Scientist: What surface does this nanobody cover on our target, a ThiS family protein from Candidatus Methanoperedenaceae?

The target sequence is MKVKINYDYSQQALLGKEDEVEVAENTTLGELLAQIDARIIEIGEKKNIDVSGLYMLRNEELGCIVAINKKPPENLLKYKLQNGDEIDIVFGFCGG

The starting binder is QVQLVESGGGLVQAGGSLRLSCAASGRTSSIDAMGWFRQAQGKEREFVATIFTINGGPYYTNSVKGRFTISRDDATNTVYLQMNSLKPEDTAIYYCAAFTRGDYTGLFEPSGYDYWGQGTQVTVSS

Colleague: A patch of helices and loops that mixes hydrophobic and polar side chains. Every structure and binding outcome here is computed, not measured. Numbering runs sequentially along each chain, without an antibody scheme. The baseline, our best design so far, begins as the starting binder, whose placement on the target is uncertain.

Scientist: Weaker or stronger: the binder with Y104S/F108L?

Colleague: Weaker, by prediction. Both edits remove aromatic rings from the binder's CDR3 loop. That may leave less surface to bury, but neither design docks reliably enough to tell.

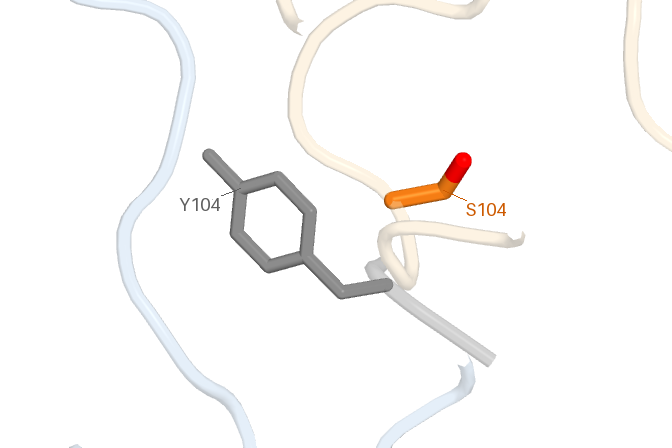
Y104S, with the old binder overlaid on the new pose, old side chain gray and new orange; target residues, blue elsewhere, are too distant to draw. Here and below, any dashes link polar atoms that lie close in one sampled model; the text goes by what most predictions agree on, which may be fewer bonds.

Scientist: Is Y104L/F108I likely to hurt the interaction?

Colleague: Yes, it is predicted to. Contacts remain uncertain, but both positions stay hydrophobic, suggesting that greasiness alone cannot replace this pair of rings.

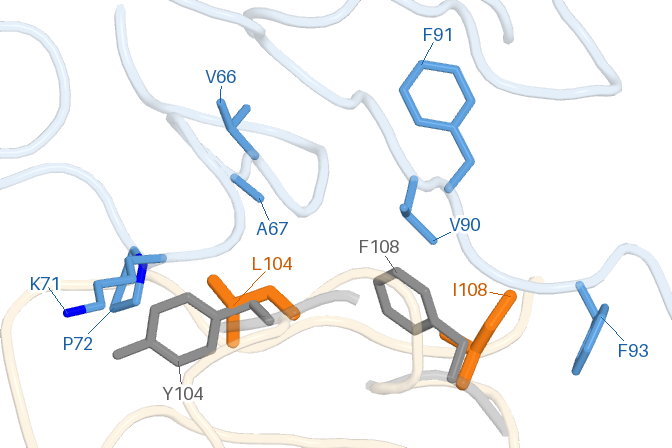
Y104L/F108I, with the old binder overlaid on the new pose, near target Val66, Phe91 and Phe93.

Scientist: Is G56Q/F108M an upgrade over the baseline?

Colleague: No, a predicted downgrade. CDR2 loses a flexible glycine, and CDR3 trades a rigid ring for pliable methionine. There are no dependable contacts to explain the decline.

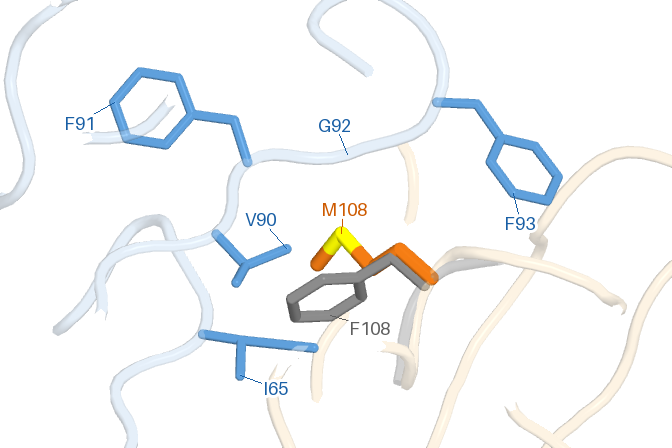
F108M, with the old binder overlaid on the new pose, near target Ile65, Phe91 and Phe93.

Scientist: Is F52V/F108I neutral for binding?

Colleague: No, it is modelled as detrimental. Smaller, branched side chains replace rings in CDR2 and CDR3, though where this mutant sits is unclear.

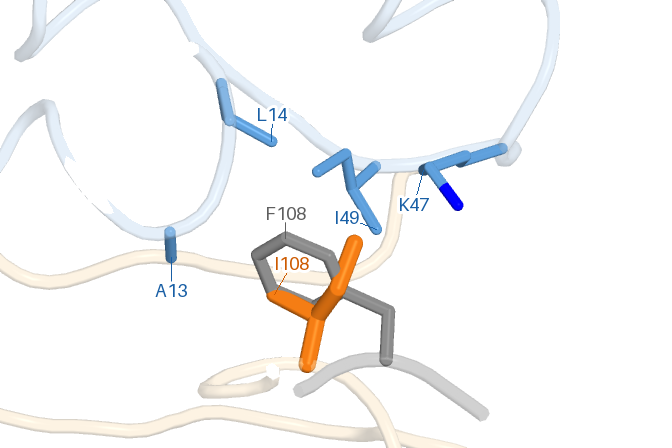
F108I beside target Ala13, Leu14, Lys47 and Ile49.

Scientist: What about F108P/E109R? Worth it?

Colleague: Probably not; binding is predicted to fall. Proline constrains the CDR3 backbone and arginine reverses the neighboring charge. Either could matter, and the docking remains unsettled.

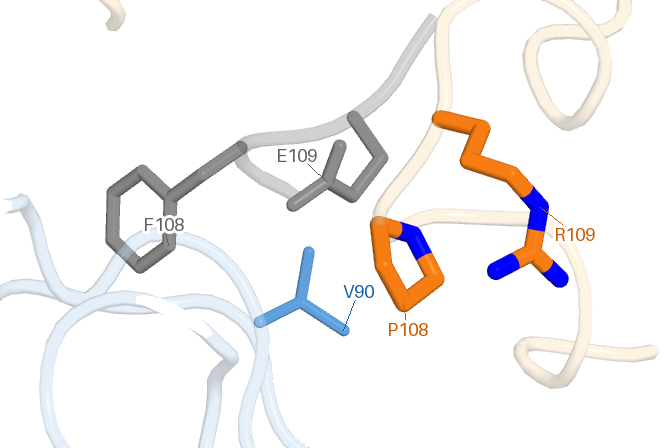
F108P/E109R, with the old binder overlaid on the new pose, near target Val90.

Scientist: Tell me if G102L/F108L compromises binding.

Colleague: Yes, predicted binding suffers, again without trustworthy contacts. Every mutant so far replaces binder Phe108, which hints that this CDR3 ring matters, but each carries a second edit too.

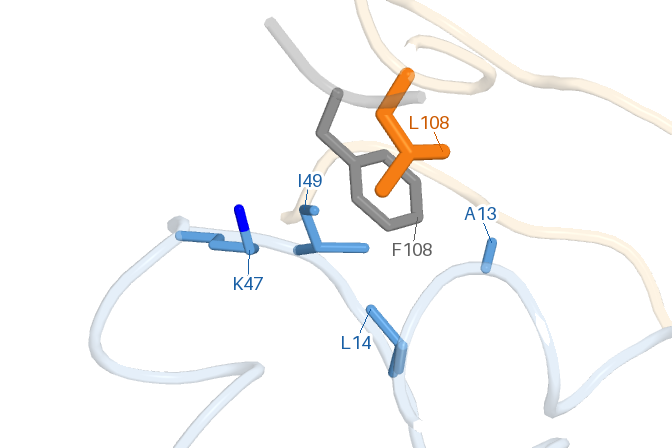
F108L beside target Ala13, Leu14, Lys47 and Ile49.

Scientist: Weaker or stronger with I54F/Y59L?

Colleague: Neither; predicted binding is about the same. CDR2 gains one ring and loses another without settling into a clear placement. The starting binder remains the baseline.

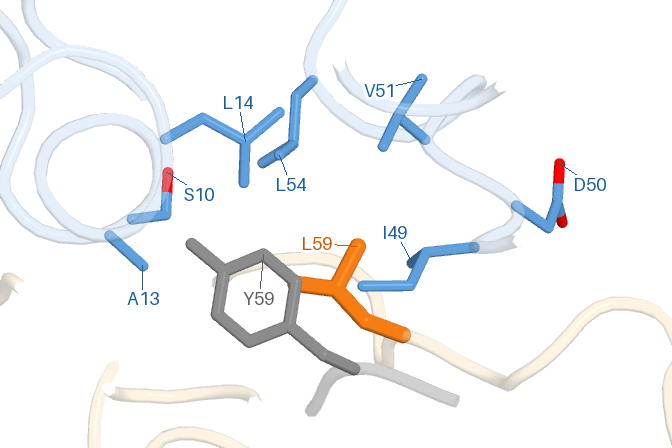
Y59L near target Ser10, Ala13, Ile49 and Leu54.

Scientist: Would N55D/G57R hurt the interaction?

Colleague: No, it is predicted to help, and this mutant becomes the baseline. The binder now has a defined placement. In CDR2, Asp55 lies against target Tyr9 and hydrogen-bonds to it, while Arg57 rests on target Ser10. A carboxylate is a good hydrogen-bond acceptor and arginine offers reach that glycine lacks, so both may contribute.

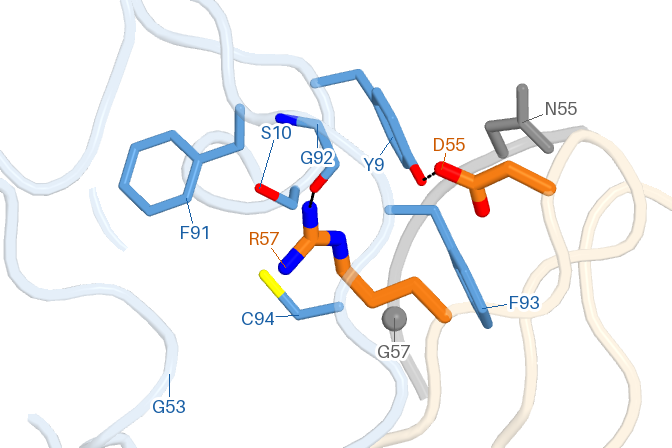
N55D/G57R near target Tyr9, Ser10 and Phe91.

Scientist: Is R57L/Y59N an upgrade?

Colleague: No, a predicted sideways move, so the baseline stays. Binder Leu57 only grazes target Ser10. Binder Tyr59 hydrogen-bonds to that serine's backbone and leans on target Leu54, whereas Asn59 merely brushes the leucine. Binder Tyr104 also loses contact with target Ala13. These thinner contacts don't explain the unchanged result.

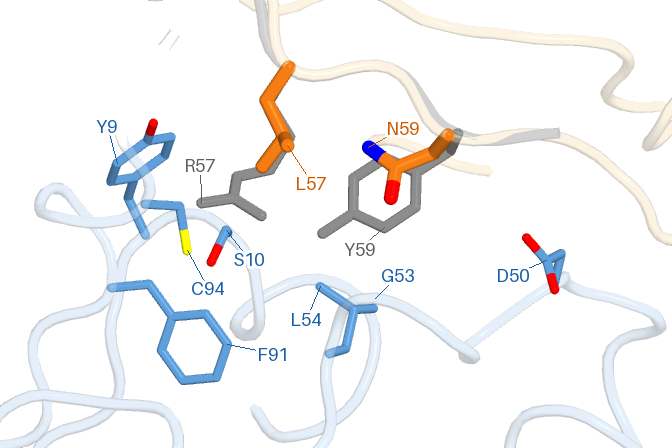
R57L/Y59N near target Tyr9, Ser10 and Leu54.

Scientist: Is F52D/R57Y/F108L a neutral change?

Colleague: Yes, neutral in the prediction, and it isn't kept. Binder Asp52 gives up phenylalanine's contact with target Tyr9, and binder Leu108 retains target Ala13 and Ile49 but misses Leu14. Binder Asp55 loses its hydrogen bond and nears the like charge of target Asp8.

New contacts may compensate: binder Tyr57 covers target Ser10 and Leu54, binder Tyr59 shifts from target Leu54 to Ala13, and binder Tyr104 reaches target Gln12.

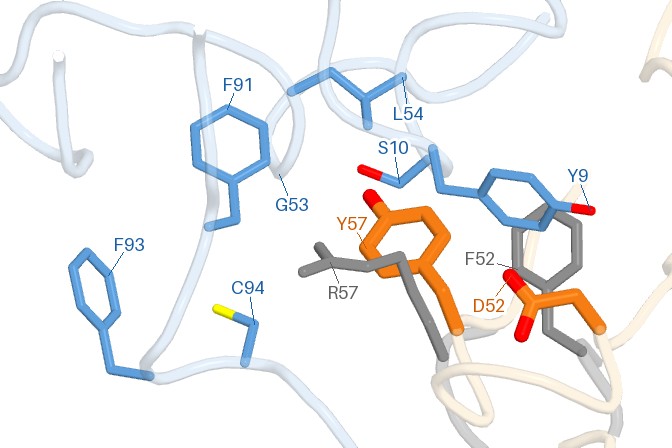
R57Y and F52D near target Tyr9, Ser10 and Leu54.

Scientist: Is F108N alone worth it?

Colleague: Probably not; binding is predicted to fall sharply. Binder Phe108 nestles against target Ala13, Leu14 and Ile49, and with asparagine the placement becomes uncertain. This single edit suggests that a small polar amide is a poor cover for that hydrophobic patch.

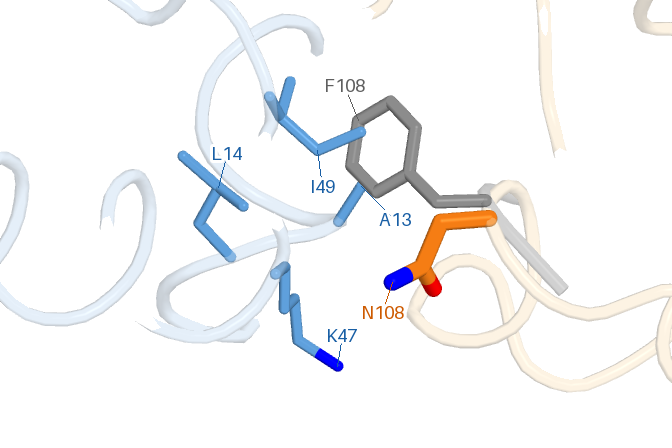
F108N, with the mutant overlaid on the earlier pose, beside target Ala13, Leu14, Lys47 and Ile49.

Scientist: Tell me if F52I/T105E/G106L compromises binding.

Colleague: It doesn't; predicted binding strengthens, making this the baseline. Binder Ile52 preserves the contact with target Tyr9. In CDR3, Glu105 reaches target Gly16 where threonine has no lasting partner, while position 106 has none before or after. Binder Asp103 picks up target Lys17, but binder Ile54 leaves target Tyr9, and binder Tyr104 and Leu107 leave target Ala13. The loops seem to resettle, and no single edit can take credit.

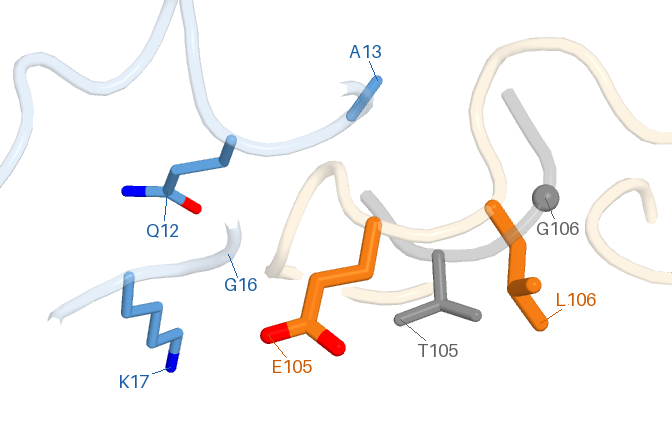
T105E/G106L near target Gln12, Ala13, Gly16 and Lys17.

Scientist: Weaker or stronger: the binder with F99E?

Colleague: Stronger, as modelled, and the edit joins the baseline. Neither side chain at this CDR3 position consistently touches the target, so the effect is probably indirect, perhaps through loop shape. Binder Tyr104 gains a backbone-to-backbone hydrogen bond with target Ala13, and binder Asp55 and Arg57 settle against target Tyr9 and Phe91, respectively. In exchange, binder Asp103 releases target Lys17, and binder Glu109 loses its salt bridge to target Lys47.

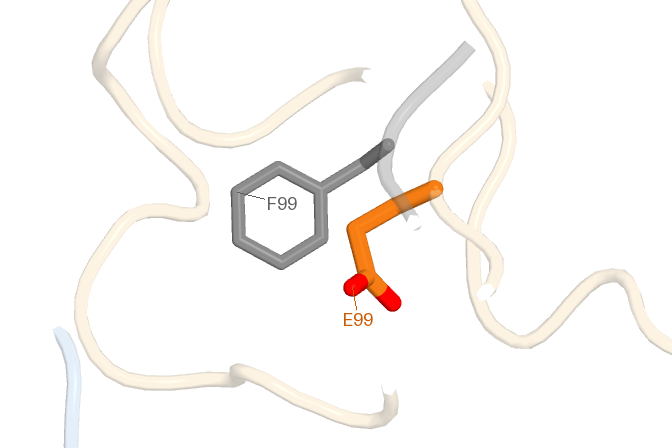
F99E, with no target residue close enough to draw.

Scientist: Is Y59R/Y104I likely to hurt?

Colleague: Yes, the predicted damage is large, and the mutant has no reliable placement. In the baseline, binder Tyr59 engages target Ser10 and Leu54, while binder Tyr104 lies against target Tyr9 and bonds to the Ala13 backbone. A charge beside the leucine or the lost contact between rings could be responsible, but the edits aren't separated.

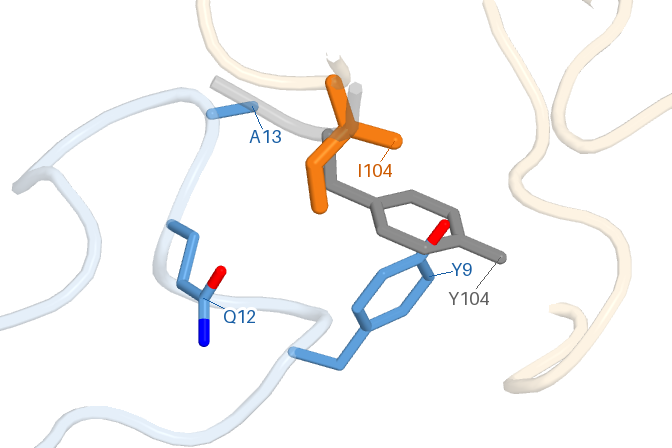
Y104I near target Tyr9, Gln12 and Ala13.

Scientist: Is I52L/E105T an upgrade over the baseline?

Colleague: Yes, a predicted upgrade, and both edits carry forward. Binder Leu52 touches target Tyr9, as isoleucine does. The restored Thr105 keeps glutamate's contacts with target Gln12 and Lys17, but drops target Gly16 and a hydrogen bond to the Lys17 backbone. Meanwhile, binder framework Lys65 gains a hydrogen bond to target Ser52. A better overall fit is plausible, since the contacts at the edited positions don't explain the gain.

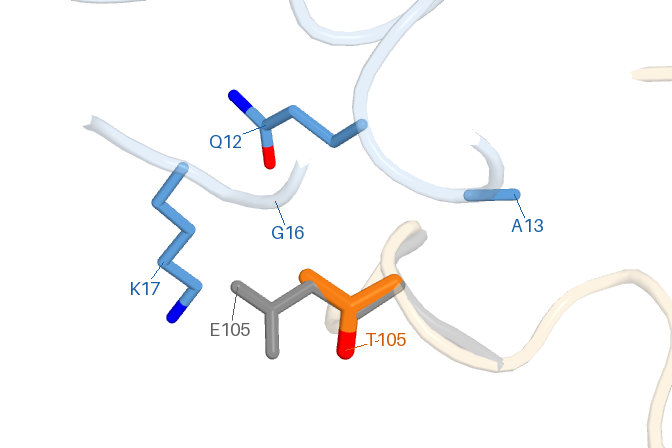
E105T near target Gln12, Ala13, Gly16 and Lys17.

Scientist: Is R57A neutral as far as binding goes?

Colleague: No, it is predicted to be severely detrimental. Binder Arg57 rests on target Ser10, whereas alanine meets target Phe93. Binder Asp55 loses its hydrogen bond to target Tyr9 and approaches the negative Asp8, and binder Thr105 lets go of target Lys17. Bulk at position 57 may hold CDR2 in place. Charge seems less essential, since leucine and tyrosine are tolerated there alongside other edits.

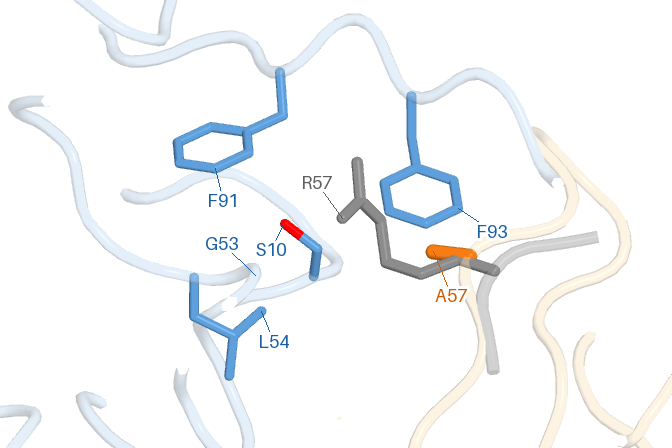
R57A near target Ser10, Phe91 and Phe93.

Scientist: How about Y59W/L107T? Worth it?

Colleague: Probably not; a steep fall in binding is expected. Binder Trp59 touches target Ala13, Ile49 and Leu54 but lacks tyrosine's hydrogen bond to the Ser10 backbone. Binder Thr107 only skims target Ala13, which leucine sits against. Although binder Tyr104 gains contact with that alanine, binder Leu52 and Arg57 leave target Tyr9 and Ser10, and binder Asp55 loses its hydrogen bond. The larger ring may displace CDR2, though L107T could share the blame.

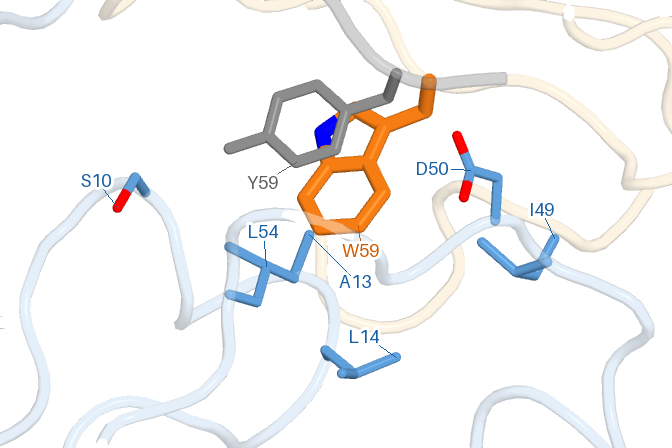
Y59W near target Ser10, Ala13, Ile49 and Leu54.

Scientist: Tell me if D55N compromises binding.

Colleague: Yes, predicted binding weakens, so aspartate stays. Binder Asn55 gives up both the packing and the hydrogen bond with target Tyr9, and it and binder Arg57 hydrogen-bond to target Ser10 instead. The carboxylate seems the better partner for that tyrosine, although F52D/R57Y/F108L loses the same bond without a net predicted cost.

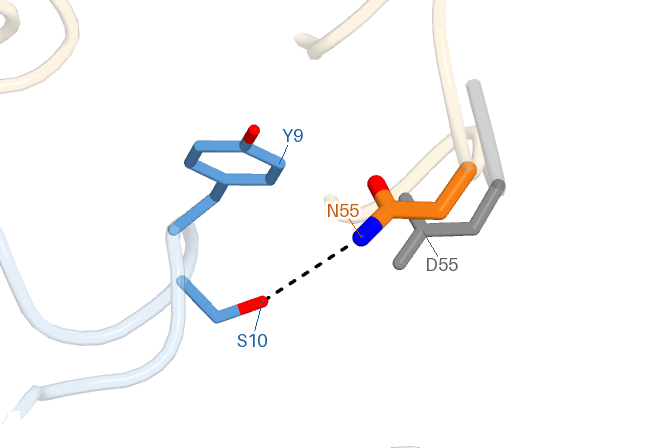
D55N beside target Tyr9 and Ser10.

Scientist: Which design is best overall?

Colleague: The one carrying F52L/N55D/G57R/F99E/G106L. It is predicted to bind far better than the start, with moderate confidence in its interface.

Its sequence is QVQLVESGGGLVQAGGSLRLSCAASGRTSSIDAMGWFRQAQGKEREFVATILTIDGRPYYTNSVKGRFTISRDDATNTVYLQMNSLKPEDTAIYYCAAETRGDYTLLFEPSGYDYWGQGTQVTVSS

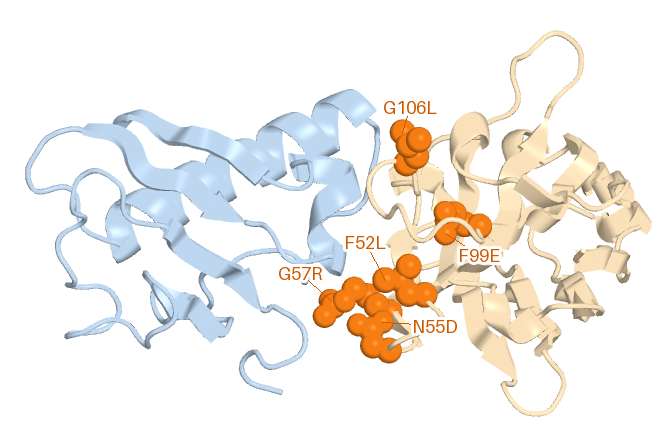
The whole final complex, target pale blue and binder pale orange, with side chains that differ from the start as orange spheres.

Scientist: So what does this target want from a binder?

Colleague: The predictions favor a large hydrophobic side chain at binder position 108, preferably phenylalanine, over target Ala13, Leu14 and Ile49. They favor surrounding target Tyr9 with the binder's aliphatic Leu52 and Ile54, aromatic Tyr104 and hydrogen-bonding Asp55. Target Ser10 suits a bulky side chain at binder position 57, with binder Tyr59 bonding to its backbone. In CDR3, Thr105 and Leu107 cover target Gln12, Lys17 and Ala13, while binder Glu99 appears to help indirectly.

The framework contributes too, though no edit tests it. Binder Phe47 meets target Ile49, binder Tyr60, Thr61 and Asn62 hydrogen-bond along target Asn48 and Asp50, and binder Lys65 forms a salt bridge with that aspartate.

The predictions argue against a small polar residue at binder position 108, alanine at 57 and asparagine at 55. They also disfavor arginine or tryptophan at 59 and removing the ring at 104, though that evidence comes only from paired edits.